The target is the bacterial co-chaperonin GroES: MSVRPLHNKILVERDEAEGRTESGIYLPESSKDRPKTGTIKAVGDGSLNTETGERIPLTVKAGDRVIFSSYAGTEIKLDGEELLIMSEDDILAIID

The starting binder is a nanobody (VHH): QLQLVESGGGLVQPGGSLRLSCEASGFTFDTGFMAWYRQAPGKQRELVAFIIFDFLVGYADSVKGRFTISRDNAKNTVYLQMNSLRPEDTAIYYCAKSETYNVFKEPDYWGKGTPVTVSS

The two are predicted to dock like this:
Amino acid sequence: MSVRPLHNKILVERDEAEGRTESGIYLPESSKDRPKTGTIKAVGDGSLNTETGERIPLTVKAGDRVIFSSYAGTEIKLDGEELLIMSEDDILAIID
Amino acid sequence: QLQLVESGGGLVQPGGSLRLSCEASGFTFDTGFMAWYRQAPGKQRELVAFIIFDFLVGYADSVKGRFTISRDNAKNTVYLQMNSLRPEDTAIYYCAKSETYNVFKEPDYWGKGTPVTVSS
């Protein structure tokens, strides 16, 4: 099954399912209102200007690690993975 | 009353095109997904394409590049544009709606189906 977001939408895999770190330790000061982090799995082709035919590409790409609003996106199950679909506008920062 | 009504099926030659329509009534379009499934004789029903909102689309590998799902929110209608049709696309095509975003779970609502035959 091939899946892609359109326009300025992105698919994001959230880093933390239950507030755990890579070592499995809960983040003691995490709250549901703090920004979340994740990895971009797919991006749209950008917005199309139908009068000029130009696409305005997104500034993020697949593989980028990002910070986004804690309530951003809709949770979706695809191919046994839980992903978030959101707008590029929901991205607060790229983590290098 | 929640209803899904498909139309646009028929007989078409290999290489031809058809556009299926699914008009929905009584649904809230902001939740879950809309999908097209198909069932060929003697086979299990399979997911062909899905759309979440109007900007997340997915396709079975067998139809990628040939079929396009889209949605017209003003008309409460979902479309399946089928190009470059092949005899193996012959099936009854069903429109479906789920209230969840789990695309591998069976949909909650089904249309009656519209038959598509690809044959000389």
């Amino acid at each position: 099954m091939s899946v892609r977001p359109l326009h300025n939408k992105i698919l994001v895999e959230r880093d933390e399912a239950e507030g755990r770190t890579e070592s499995g330790i809960y983040l003691p000061e995490s709250s549901k209102d703090r920004p979340k982090t994740g990895t971009i799995k797919a991006v749209g082709d950008g917005s199309l200007n139908t009068e000029t035919g130009e696409r305005i590409p997104l500034t993020v790409k697949a593989g980028d690690r990002v910070i986004f609003s804690s309530y951003a996106g809709t949770e979706i199950k695809l191919d046994g993975e839980e992903l978030l679909i959101m707008s590029e506008d929901d991205i607060l920062a790229i983590i290098d | 009353q929640l209803q899904l009504v498909e139309s646009g099926g028929g007989l078409v030659q290999p290489g031809g095109s058809l556009r299926l329509s699914c008009e929905a009534s009584g649904f809230t379009f902001d939740t879950g997904f809309m999908a097209w499934y198909r069932q060929a004789p003697g086979k299990q029903r399979e997911l062909v394409a899905f759309i979440i909102f109007d900007f997340l689309v997915g396709y079975a590998d067998s139809v990628k590049g040939r079929f396009t799902i889209s949605r017209d929110n003003a008309k409460n209608t979902v479309y399946l544009q089928m190009n470059s049709l092949r005899p193996e696309d012959t099936a009854i095509y069903y429109c479906a709606k789920s209230e969840t975003y789990n695309v591998f779970k069976e949909p909650d609502y089904w249309g009656k189906g519209t038959p598509v035959t690809v044959s000389s």

The site takes in two largely strand-like stretches of GroES, M1 to K9 and T74 to G80, along with I85. Residues are numbered sequentially along each chain, without an antibody numbering scheme. Every structure and binding outcome here comes from computation, and none from experiment. Each mutation is made in the binder, and each mutant is compared with the baseline, the best design up to that point.

Binder G58, in CDR2, only grazes target M1, S2 and V3. Does G58K retain, exceed or fall short of the starting design's binding? It is predicted to fall short. The mutant cannot be placed reliably on the target, but a long lysine may not fit where glycine lies so near the target's first residues.

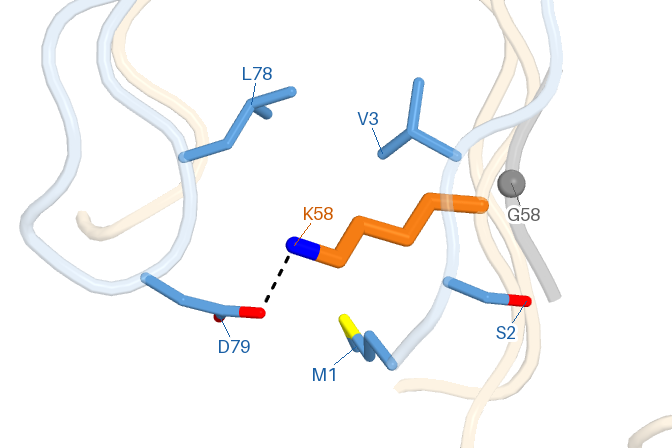
G58K beside target M1, S2, V3, L78 and D79, with the old side chain gray, the new one orange and target residues blue. Here and below, any dashes link polar atoms that lie close in one sampled model; the text follows the consensus of the predictions, so the two can differ.

Does V57R, at a CDR2 valine that forms a backbone hydrogen bond with target R4 and rests on L6, bring about stronger binding? No, predicted binding weakens. No dependable model of the complex emerges, though arginine may be a poor neighbour for the target's nonpolar L6 and positive R4.

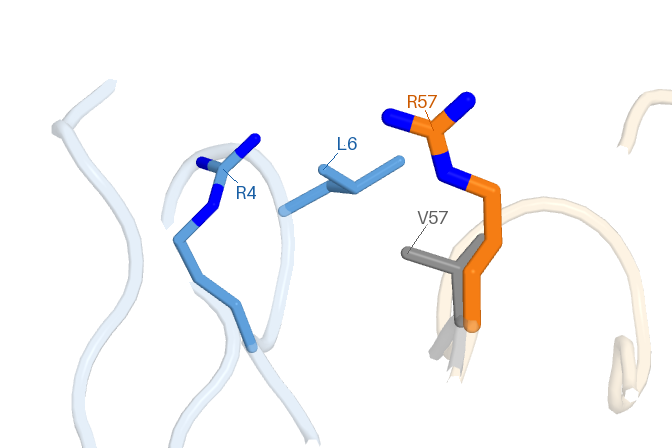
V57R beside target R4 and L6.

Binder F50, in CDR2, lies against target M1, V3 and L78. Can F50W out-bind the baseline? No, it is expected to fall short. Its position on the target is uncertain, so crowding of this nonpolar cluster by the larger ring is only a possible explanation.

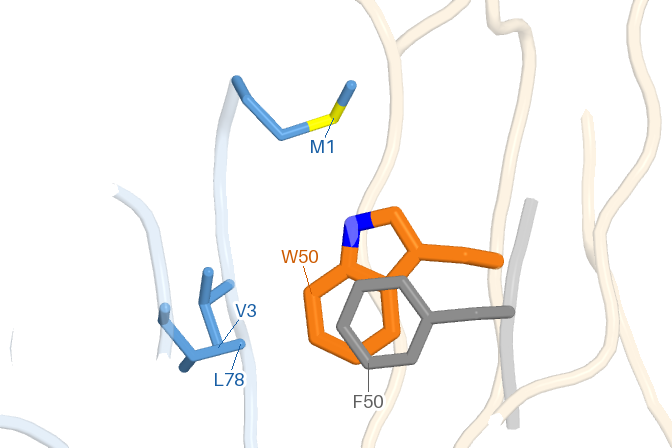
F50W with target M1, V3 and L78.

Does F50L, replacing the same ring against target M1, V3 and L78, retain, exceed or fall short of the baseline's binding? It is predicted to fall short, again without a trustworthy placement. Since both a larger and a smaller side chain lose ground, phenylalanine's size and shape probably matter as well as its hydrophobicity.

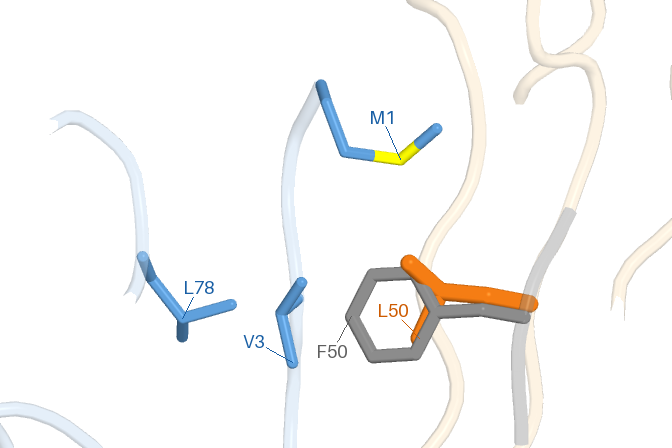
F50L with target M1, V3 and L78.

Binder F55, in CDR2, pairs its backbone with target L6 and leans on K9 and I85. Does F55L bring about stronger binding? Yes, stronger binding is predicted, and F55L joins the baseline. Leucine keeps these contacts. Binder L56 and V57 gain packing against target R4, while binder F53 loses target T74 and binder L56 loses target I85. The smaller side chain may let CDR2 settle closer to the target's first strand.

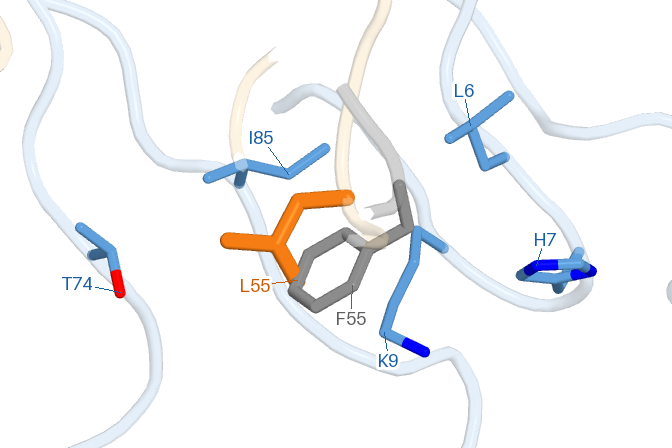
F55L among target L6, H7, K9, T74 and I85.

Can N102D, at a CDR3 asparagine resting against target K77, out-bind the baseline? Yes, in the predictions it can, and the mutation is carried forward. Aspartate still touches K77, while binder F104 loses contact with target L78. A negative charge beside the lysine plausibly helps, although no salt bridge appears.

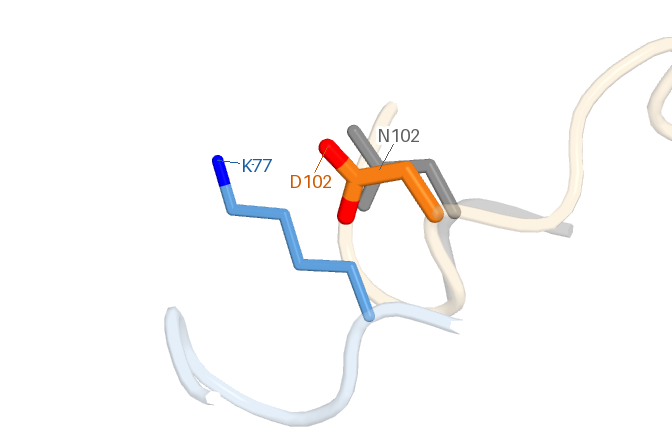
N102D next to target K77.

Binder F104, in CDR3, now touches target M1 and D79. Does F104D retain, exceed or fall short of the baseline's binding? It is computed to exceed it, and F104D is kept. Aspartate lies against target L78 and D79 and hydrogen-bonds to the backbone of D79 and G80. These bonds, which a phenyl ring cannot make, may outweigh both the nearby like charge of D79 and the loss of binder D61's hydrogen bond to target M1.

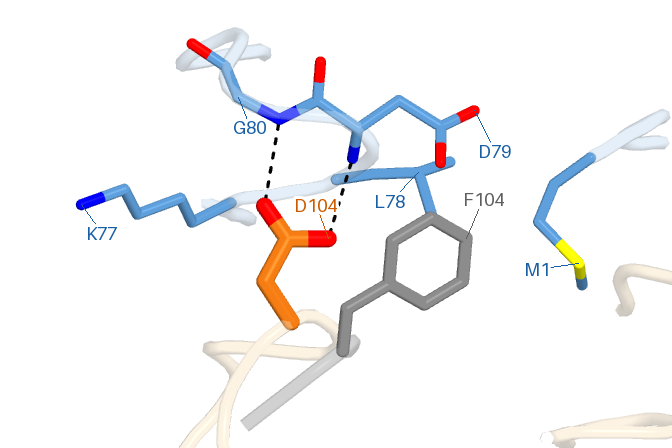
F104D with target M1, K77, L78, D79 and G80.

Binder L55 has a backbone bond to target L6 and touches K9 and I85. Does L55F, restoring the ring with both CDR3 aspartates present, bring about stronger binding? No, modelled binding weakens, so leucine stays. Phenylalanine keeps the same partners, and binder F53 regains target T74, but binder L56 loses target R4. This supports the idea that position 55 acts through the seating of its neighbours.

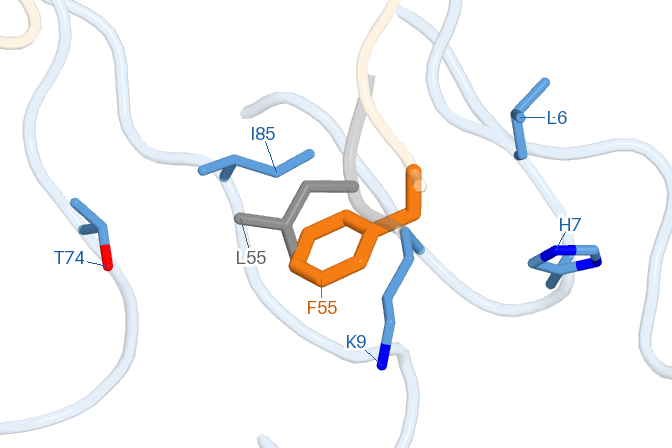
L55F among target L6, H7, K9, T74 and I85.

Binder Y101, in CDR3, covers target T74 and I76 and pairs its backbone with K77. Can Y101L out-bind the baseline? No, the prediction is a tie, which leaves the baseline unchanged. Leucine keeps I76 and the backbone bond but gives up T74, and binder F50 loses target L78. The T74 contact therefore seems dispensable.

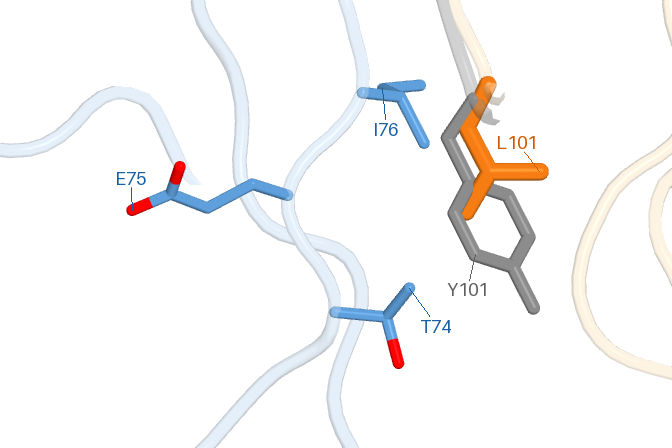
Y101L beside target T74, E75 and I76.

Does Y101F, removing the hydroxyl from that same tyrosine over target T74 and I76, retain, exceed or fall short of the baseline's binding? It is expected to retain it. Phenylalanine preserves both contacts and the backbone bond to target K77, though binder F50 again loses target L78. The hydroxyl apparently adds little.

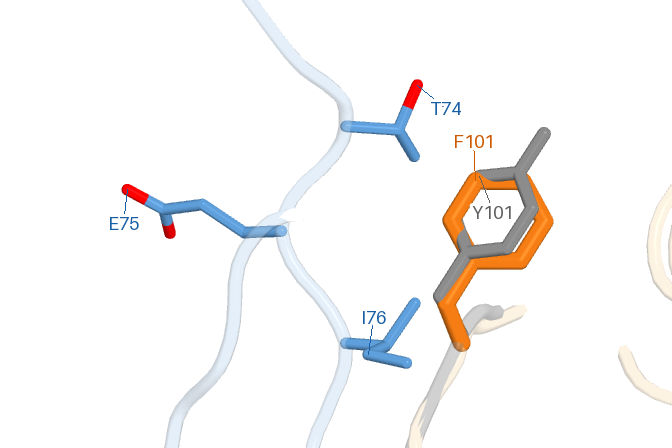
Y101F beside target T74, E75 and I76.

Binder V57 now touches target R4 and L6, besides bonding to R4's backbone. Does V57I bring about stronger binding? No, predicted binding matches the baseline, with the same contacts. Unlike arginine, isoleucine shares valine's branched, nonpolar, strand-friendly character, which is probably what this position needs.

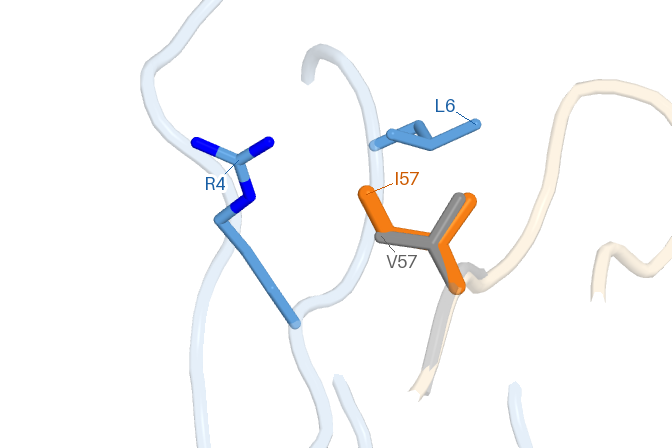
V57I with target R4 and L6.

Can D54P, at a CDR2 aspartate that merely brushes target L6, H7 and K9, out-bind the baseline? No, it is computed to tie. Proline skims only L6 and H7, suggesting that the aspartate's charge does little at this edge of the site.

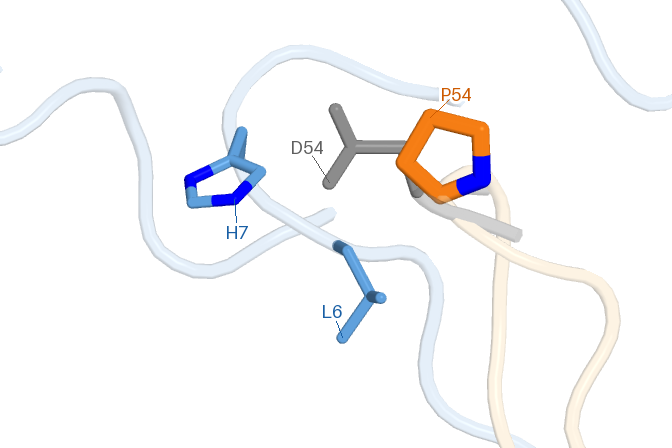
D54P near target L6 and H7.

Binder V103, in CDR3, pairs its backbone with target K77 and sits against L78. Does V103W retain, exceed or fall short of the baseline's binding? It is predicted to fall far short. Tryptophan keeps both interactions, while binder D104 loses its packing against target L78. That change hardly explains so large a drop, but the bulky ring may strain the fit of CDR3.

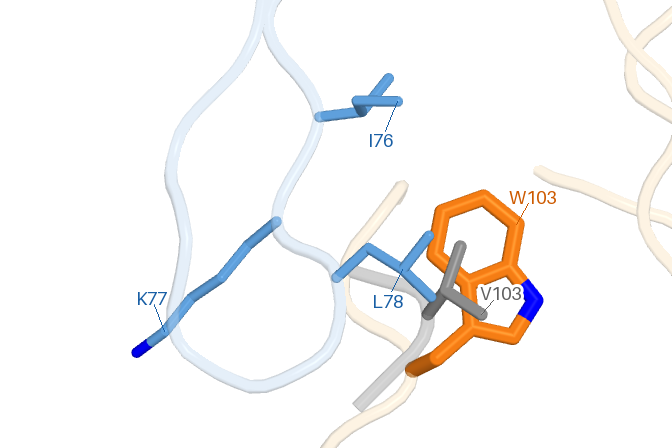
V103W with target I76, K77 and L78.

Does F53K, at a CDR2 position that no longer has a steady partner on the target, bring about stronger binding? No, modelled binding is about the same. Lysine makes only glancing contact with target L6, so its charge probably stays largely in solvent.

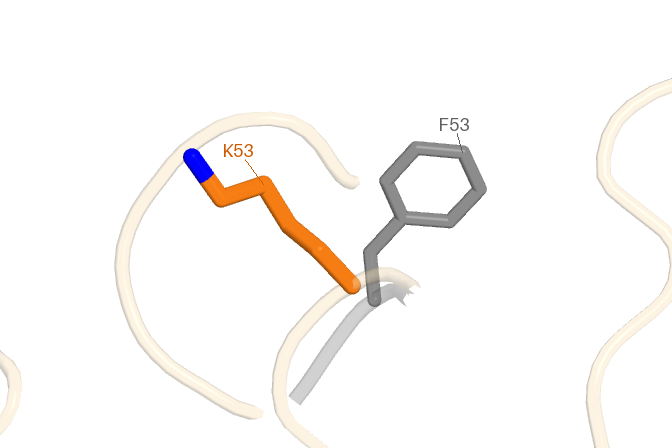
F53K, with no target residue near enough to draw.

Binder Y59, in CDR2, shares a backbone hydrogen bond with target S2. Can Y59T out-bind the baseline? No, a tie is predicted. Threonine keeps the bond, which suggests that the aromatic ring is not needed.

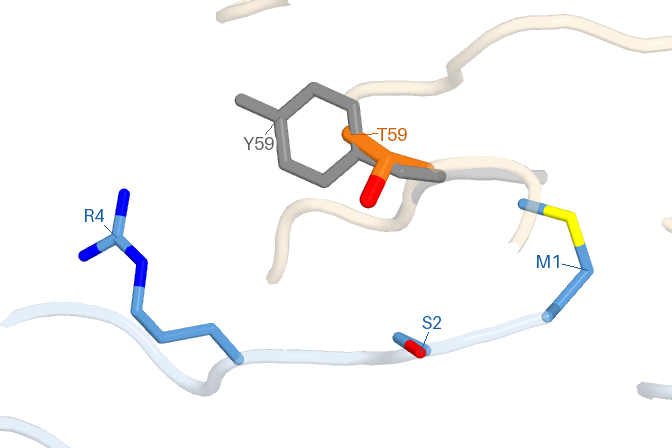
Y59T near target M1, S2 and R4.

Does Y59M, at the same backbone partner of target S2, retain, exceed or fall short of the baseline's binding? It is computed to retain it. The bond survives with a flexible, nonpolar side chain too, as befits a main-chain interaction.

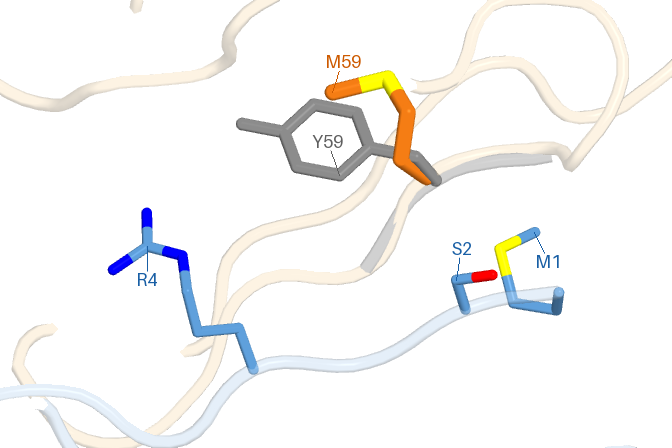
Y59M near target M1, S2 and R4.

Binder L56, in CDR2, nestles among target V3, R4, P5 and I85. Does L56Q bring about stronger binding? No, predicted binding weakens sharply. Glutamine keeps only I85, probably because its polar amide is costly to bury in this largely nonpolar patch.

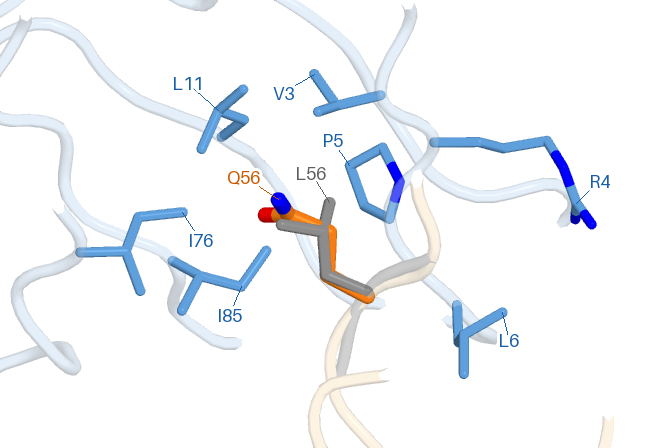
L56Q among target V3, R4, P5, L6, L11, I76 and I85.

Can Y59F, which takes the hydroxyl off the tyrosine whose backbone pairs with target S2, out-bind the baseline? No, it is expected to tie. The backbone bond persists, again implying that the side chain matters little here.

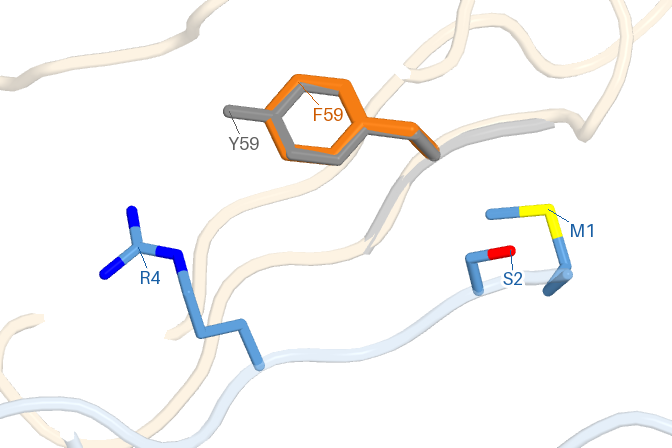
Y59F near target M1, S2 and R4.

Binder T28, in CDR1, makes no lasting contact with the target. Does T28S retain, exceed or fall short of the baseline's binding? It is predicted to retain it. Serine finds no steady partner either, as expected for a position outside the interface.

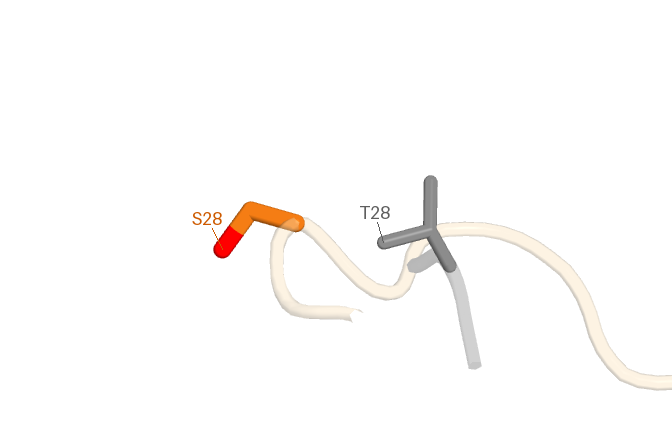
T28S, with the old binder laid onto the new pose and no target residue near enough to draw.

The best design overall carries F55L+N102D+F104D and is predicted to bind far better than the start, with a confidently modelled interface: QLQLVESGGGLVQPGGSLRLSCEASGFTFDTGFMAWYRQAPGKQRELVAFIIFDLLVGYADSVKGRFTISRDNAKNTVYLQMNSLRPEDTAIYYCAKSETYDVDKEPDYWGKGTPVTVSS

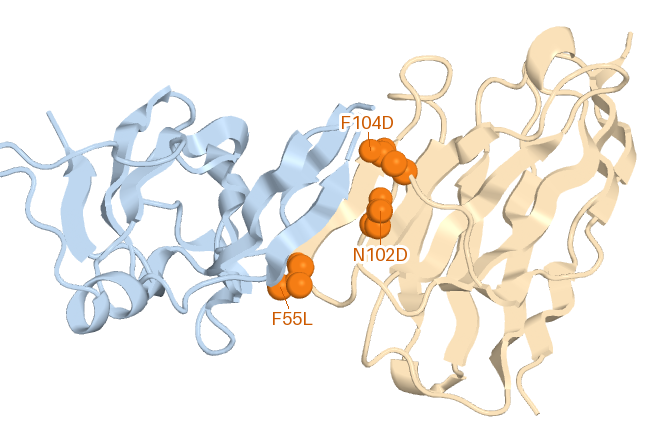
The final complex, with GroES pale blue, the binder pale orange and the side chains of F55L+N102D+F104D as orange spheres.

What, then, does GroES want from a binder? The predictions favor backbone pairing along both stretches of the site. Binder positions 55, 57 and 59 bond to target L6, R4 and S2, and binder positions 101 and 103 bond to target K77.

Around these bonds, they favor nonpolar binder side chains of closely matched size: phenylalanine at 50, leucine at 55 and 56, valine or isoleucine at 57, and valine at 103. Tyrosine, phenylalanine and leucine serve about equally at 101, over target I76. Aspartate is preferred at 102, beside target K77, and at 104, where it can bond to the backbone of target D79 and G80. Binder positions 28, 53, 54 and 59 tolerate the replacements tried without gaining from them.

The largest predicted losses come from polar glutamine at 56 and bulky tryptophan at 103. The predictions also argue against long, positive side chains at 57 and in place of glycine at 58, against tryptophan or leucine at 50, and against phenylalanine at 55.